# Reading an interface: a minibinder against a GIY-YIG protein

The starting design was a helical minibinder of 94 residues, set against a bacterial GIY-YIG domain-containing protein. Every structure and outcome here was computed, and none came from a binding experiment.

Target sequence: MHFAYMVRCSDNSLYSGYTKGNGPEKRIEMHNRGIGSKYTRARLPVKLVYFEKFQSKSEAMKREYAFKKLNKKQKEKLVKEFGME

Starting binder: EEREEEYDEIMLHAMEDVFEKYEKEKGKNFELILKIIKEMLSEVKKRAKKKGLSDLVNNKDLITTAKDYLMFDLEDKKEKEAVENVYKKLMAEQ

Modelled complex:
Amino acid sequence: MHFAYMVRCSDNSLYSGYTKGNGPEKRIEMHNRGIGSKYTRARLPVKLVYFEKFQSKSEAMKREYAFKKLNKKQKEKLVKEFGME
Amino acid sequence: EEREEEYDEIMLHAMEDVFEKYEKEKGKNFELILKIIKEMLSEVKKRAKKKGLSDLVNNKDLITTAKDYLMFDLEDKKEKEAVENVYKKLMAEQ
Repeated sequence: MHFAYMVRCSDNSLYSGYTKGNGPEKRIEMHNRGIGSKYTRARLPVKLVYFEKFQSKSEAMKREYAFKKLNKKQKEKLVKEFGME
Repeated sequence: EEREEEYDEIMLHAMEDVFEKYEKEKGKNFELILKIIKEMLSEVKKRAKKKGLSDLVNNKDLITTAKDYLMFDLEDKKEKEAVENVYKKLMAEQ
């Protein structure tokens, strides 16, 4: 399965990414160990607050790209409606 | 910096794509791990060039990230030892 996700960083910012697997939780653990992103490394710890599941990699990556174009208010609306915080 | 975030995602996606080819291989030894890491580095550089981000490429960072990625994904102790040995070899060559 494929996931587009957002994490809450320590400075209250949101970071979006893509991963495959059984869930986004493994990728969040990687972030908290400082693997793969300078943005999240500077803003640890991070916490999973939003995700969407896809059957295809291309759709999940397309959604991740769309997240990166959203402003903070738009991302916060998605996070609030998802209810994971 | 948005360029650095794009580069980080390219790096992770490229490493995932390369690792997927070898995900089912059992008993990954030194030679296979070396091949995988070299392919990860090559794919990252290829994608970074395509996006005009080649200036962000750093070999030591790539080798370290590939090692950490593999250490996180692999569970077998012999495979992890191979990763560490390949890491030491590649870093010594930098």

Binder helix 1 made most of the contacts. Its E5, D8, M11 and L12 lay along the target's G36 to Y39 stretch, E9 hydrogen-bonded to target Y15, and H13 rested on target Y18. Further along, E16, D17 and E20 formed salt bridges with the target's R27, K57 and K20. Binder helix 3 supplied a second patch, with F72 lying across the target helix that carries K26, E29, M30 and R33.

Each mutant was built on, and compared with, the best design so far, called the template.

## 1. E4Q+E5I+M11K

The mutant E4Q+E5I+M11K ranked far better than the starting design. E5 had leaned only on target Y39, whereas I5 packed against both Y15 and Y39, a natural setting for a branched hydrophobic side chain. Q4 settled against target K38, which E4 had only grazed, and K11 hydrogen-bonded to the backbone of target G36, where methionine had simply packed. No single substitution could take the credit, and all three entered the template.

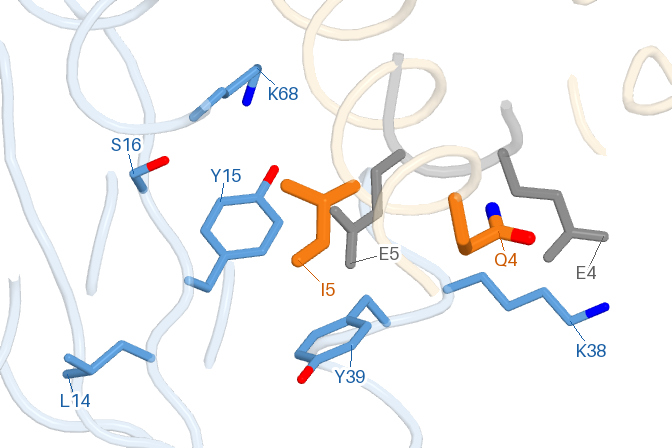
E5I and E4Q near target Y15, K38 and Y39, with old side chains in gray, new ones in orange and target residues in blue. Dashes in these pictures mark polar contacts in a single prediction; the text counts only contacts that most of the models share.

## 2. E1D+E9K+E81K

By the score, E1D+E9K+E81K was far inferior to the template. E9 had hydrogen-bonded to target Y15 and the backbone of Y18. Lysine instead bonded to target S16 and paired with E64, but it could not replace glutamate as a hydrogen-bond acceptor. D1 also lost E1's hydrogen bond to target Y39 and salt bridge to R43, so the cost may have been shared. Position 81 made no lasting target contact in either form.

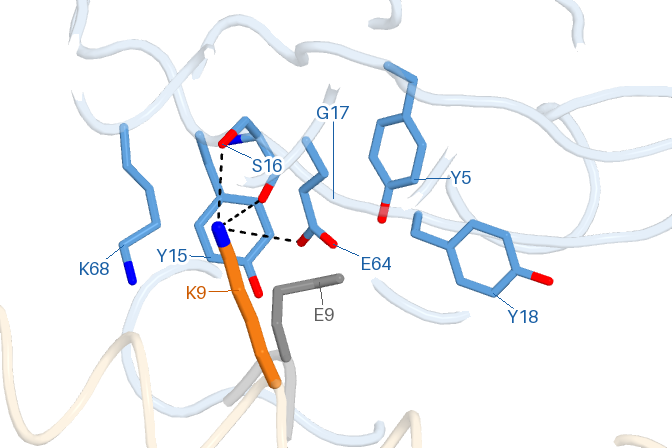
E9K among target Y15, S16, Y18 and E64.

## 3. E6K+E9A

E6K+E9A ranked far worse. Alanine was too short to keep E9's bonds to the target strand and only brushed target E64. K6 lost the contact E6 had made with target K68, perhaps because the two lysines repelled each other. Removing E9's negative charge from beside the target's E64 evidently did not make up for these losses.

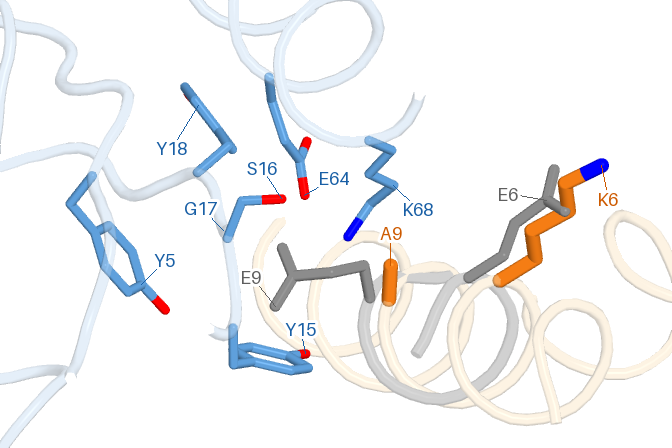
E9A and E6K with target Y15, Y18, E64 and K68.

## 4. E16D

The single substitution E16D ranked better and joined the template. Aspartate kept the salt bridge to target R27 while giving up glutamate's packing against K20. Elsewhere, binder D8 gained contact with target Y15, although the links from E1 to target R43 and from K11 to target G36 lapsed. The shorter acid may have held the same charge pair with less flexibility to lose, or let helix 1 sit more comfortably.

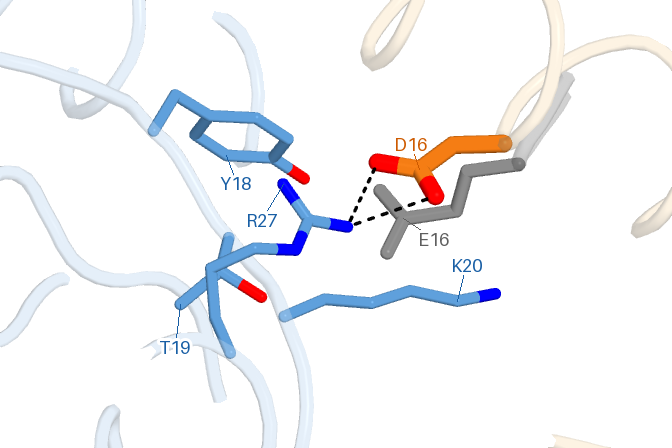
E16D beside target K20 and R27.

## 5. D8I+E20W+F72Y

Combining D8I+E20W+F72Y gave a far inferior design by the score. The binder could no longer be placed reliably, so only the old contacts offered clues. D8 had hydrogen-bonded to target S37 and the backbone of K38 and Y39, which an isoleucine side chain cannot do. Tryptophan removed the charge that paired with target K20, and tyrosine added a hydroxyl to the closely packed ring at position 72. Any of these could have contributed.

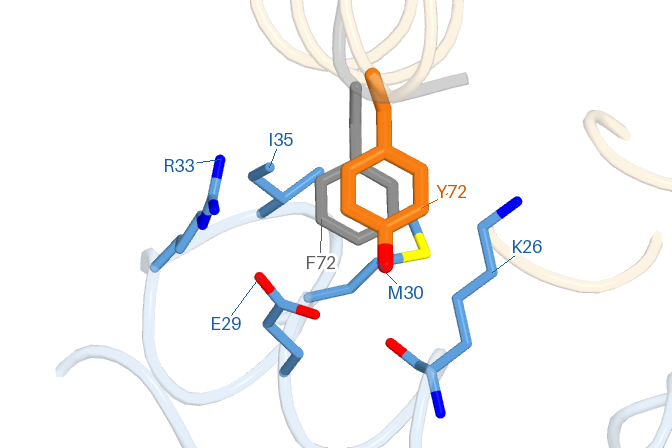
F72Y near target K26, E29, M30, R33 and I35, with the mutant laid onto the template's pose.

## 6. E6D+K11Y

With E6D+K11Y, the design ranked far worse. D6 no longer reached target K68, and Y11 found no stable partner where K11 had lightly touched target G36. Neighbouring binder residues suffered too: Q4 came off target K38, while I5's packing and E9's hydrogen bond to target Y15 both disappeared. That spread suggested a shift in the seating of helix 1.

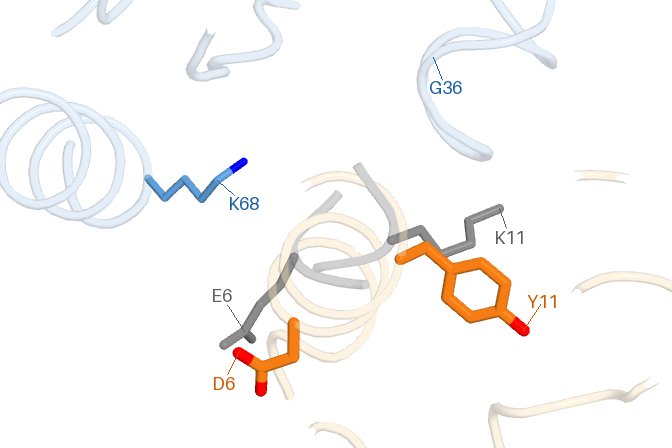
K11Y and E6D with target G36 and K68.

## 7. Q4L+H13K

Q4L+H13K ranked about level with the template, which stayed as it was. Leucine lay against target K38 and Y39 just as glutamine had. K13 preserved histidine's packing on target Y18 and M61 and added a salt bridge to E64, while binder E1 regained its bridge to target R43. The extra charge pairs brought no net benefit, possibly because charged groups must shed favorable contacts with water to meet.

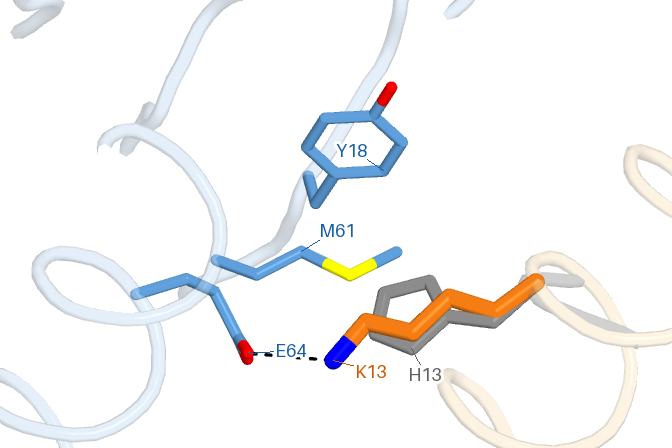
H13K beside target Y18, M61 and E64.

## 8. K11H+L12D

The pair K11H+L12D proved far inferior by the score. H11 rested on target G36, but D12 exchanged leucine's packing against target R27 and G36 for glancing contacts. Binder I5 and E9 also lost packing and a hydrogen bond, respectively, with target Y15, and new contacts elsewhere did not compensate. A plausible cause was putting a small charged group where leucine had provided a nonpolar surface.

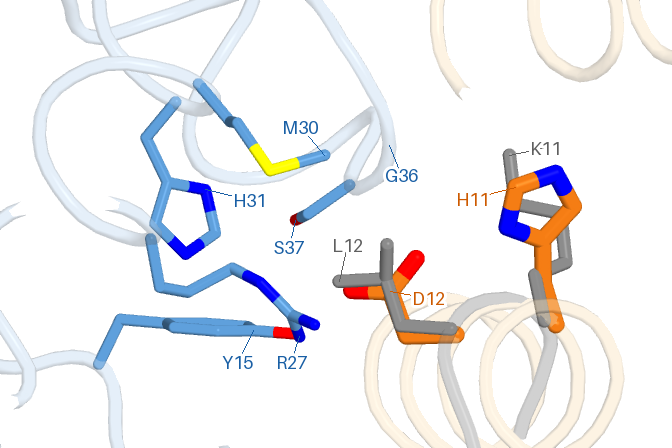
L12D and K11H near target Y15, R27, H31, G36 and S37.

## 9. I5Y+E20D

I5Y+E20D ranked far worse. The direct contacts did not explain this: the new tyrosine still packed on target Y15 and Y39, and D20 still paired with target K20. However, binder D8 lost its packing on target Y15 and its hydrogen bond to S37, and E6 left target K68. The larger ring may have displaced its neighbours, though E20D could not be ruled out.

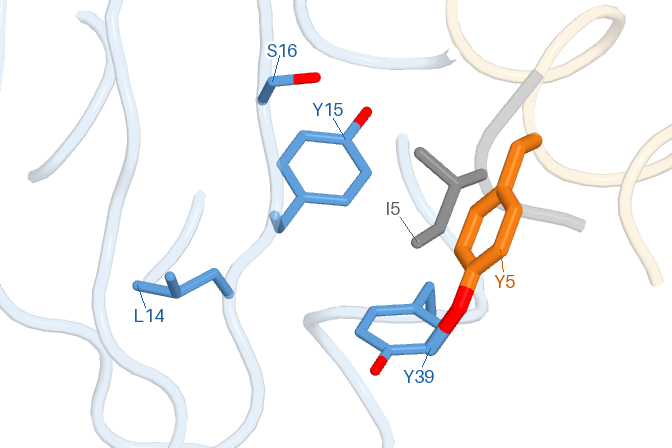
I5Y against target L14, Y15, S16 and Y39.

## 10. E9D+L12M

By the score, E9D+L12M was inferior to the template. D9 retained the hydrogen bond to target Y15 and gained a salt bridge to K68, but no longer reached G17 or the backbone of Y18. M12 kept leucine's contact with target G36 and lost the one with R27. Both substitutions preserved the general chemistry, suggesting that length or shape also mattered at one or both positions.

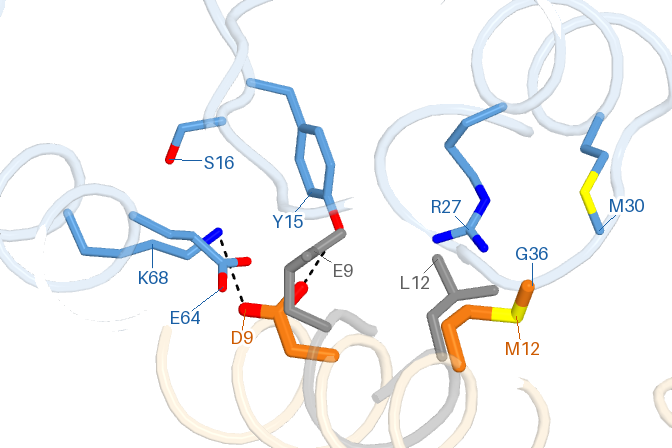
E9D and L12M with target Y15, R27, G36 and K68.

## 11. D8E

On its own, D8E ranked far worse. Aspartate had packed on target Y15 and hydrogen-bonded to S37 and the backbone of K38 and Y39. Of those hydrogen bonds, glutamate kept only the one to K38. The charge was unchanged, so the likely problem was geometry. Backbone groups have little freedom to follow a partner, and one extra methylene can carry a carboxylate out of position.

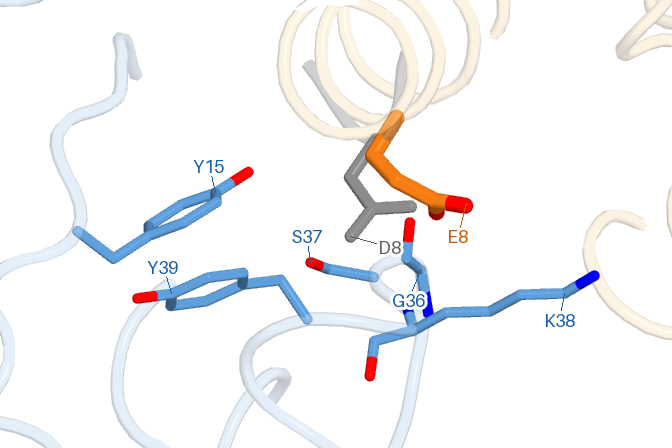
D8E beside target Y15, S37, K38 and Y39.

## 12. E6T+L12N+E20G

The mutant E6T+L12N+E20G was far inferior by the score and yielded no trustworthy placement on the target. In the template, E6 had touched target K68, L12 had packed on target R27 and G36, and E20 had paired with target K20. The substitutions removed two negative charges, made position 12 polar and put a flexible glycine into a helix. Their separate effects could not be untangled.

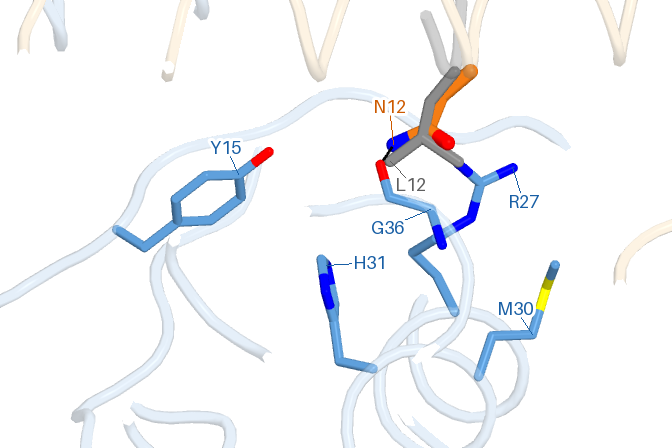
L12N with target Y15, R27, M30, H31 and G36.

## 13. E9R

E9R alone ranked far worse. Arginine turned the like-charge encounter with target E64 into a salt bridge and hydrogen-bonded to S16. In exchange, it abandoned glutamate's bonds to target Y15 and Y18 and brought a positive charge close to K68. Binder I5 and D8 both came away from target Y15. The original network on the strand appeared to be worth more than the new charge pair.

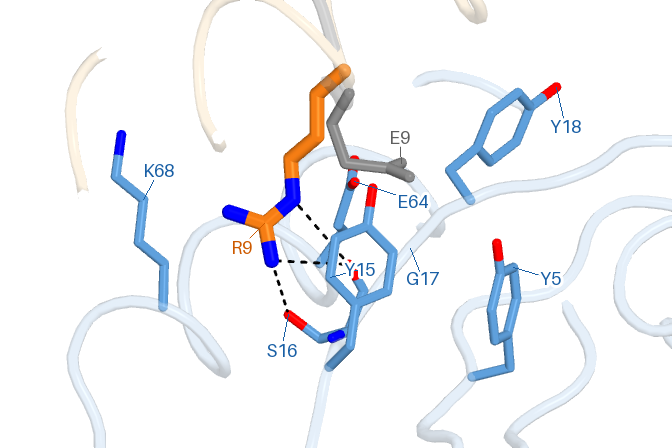
E9R among target Y15, S16, Y18, E64 and K68.

## 14. E9K

Tested by itself, E9K was far inferior by the score. Like arginine, lysine engaged target S16 and E64 at the expense of Y15, G17 and Y18, and binder I5, E6 and D8 each lost packing. This substitution was therefore enough for a large drop without its companions from mutant 2. Position 9 seemed to need a hydrogen-bond acceptor of the proper reach.

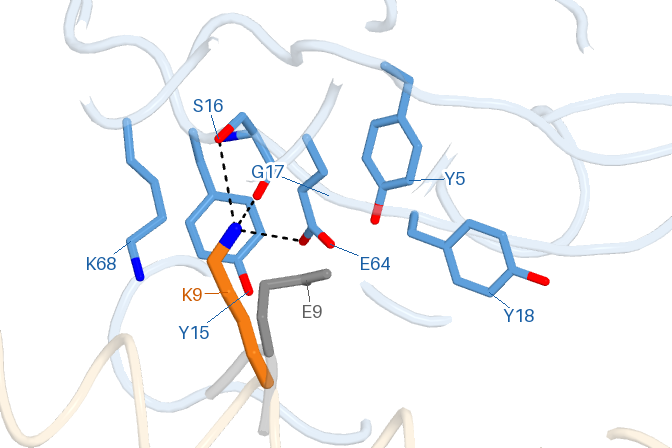
E9K alongside target Y15, S16, G17, Y18 and E64.

## 15. D8Y+D16E+F72R

D8Y+D16E+F72R ranked far worse, and the binder adopted a different pose. Y8 left the target's S37 to Y39 stretch for Y65, and E16 met target K57 and S58 instead of R27. R72 lay by target Y18, M61 and E64, away from the helix that phenylalanine had covered. Changing residues in both interface helices at once probably left too little to hold the original arrangement.

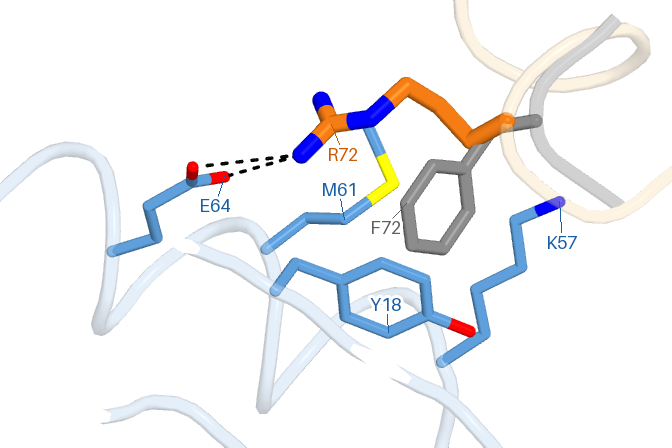
F72R near target Y18, K57, M61 and E64, with the old binder laid onto the new pose.

## 16. E1D+E9H+D68E

The score placed E1D+E9H+D68E as far inferior to the template. D1 packed on target Y39 and paired with R43, where E1 had only skimmed Y39, and E68 kept D68's contact with target I35. H9 still hydrogen-bonded to target Y15, but its backbone bond moved from Y18 to S16, and binder I5 and D8 lost their packing on Y15. Given the earlier mutants, position 9 was the likeliest cause, although it was not isolated here.

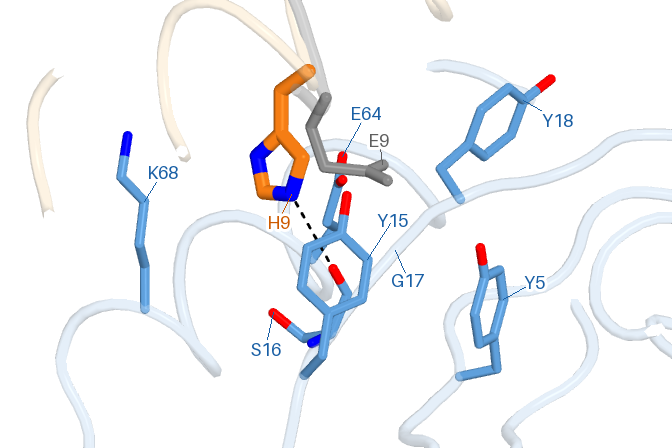
E9H with target Y15, S16, Y18 and E64.

## 17. E1D+D73M

E1D+D73M ranked better and became the template. D1 again lay against target Y39 and formed a salt bridge with R43, this time with binder E9 intact. On helix 3, M73 replaced aspartate's salt bridge to target K26 with packing, which lysine's long hydrocarbon stem can accommodate. Either substitution, or both, could have produced the gain.

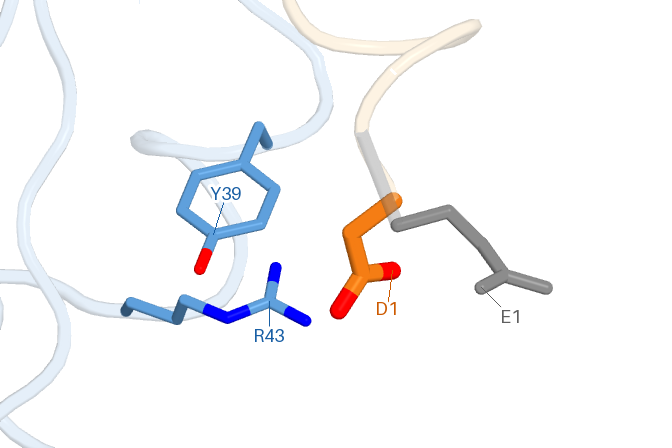
E1D beside target Y39 and R43.

## The resulting design

Mutant 17 was the best overall, carrying E1D+E4Q+E5I+M11K+E16D+D73M. It ranked far better than the starting design, and its interface was predicted with confidence.

Final binder: DERQIEYDEIKLHAMDDVFEKYEKEKGKNFELILKIIKEMLSEVKKRAKKKGLSDLVNNKDLITTAKDYLMFMLEDKKEKEAVENVYKKLMAEQ

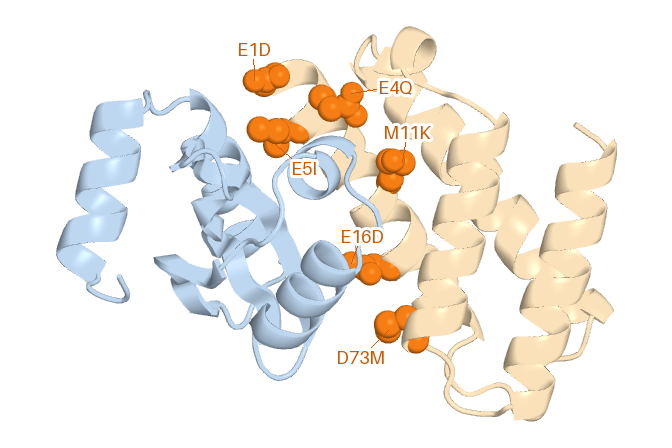
The whole final complex, with the target in pale blue, the binder in pale orange and the side chains that differ from the start as orange spheres.

## What this target wants

The predictions favored two precisely sized acids on binder helix 1: aspartate at position 8 for target S37 and the backbone of K38 and Y39, and glutamate at position 9 for target Y15 and the backbone of Y18. Around them, the best designs carried aliphatic side chains, with I5 on target Y15 and Y39 and L12 on target R27 and G36, although neither position was varied alone.

Acids at binder positions 16, 17 and 20 matched the target's R27, K57 and K20, with aspartate preferred at 16. Binder D1 and D61 added pairs with target R43 and R41. On helix 3, aromatic Y69 and F72 covered the area around target M30, and M73 lay on target K26. Binder positions 4 and 13 tolerated a joint change that preserved their packing.

The predictions argued against lengthening D8, or making position 9 positive to pair with target E64. Less directly, they disfavored polar residues at 12, a bulky ring at 5 and replacing E6 or F72. Above all, they favored keeping the hydrogen bonds and packing around target Y15 over trading them for a new salt bridge.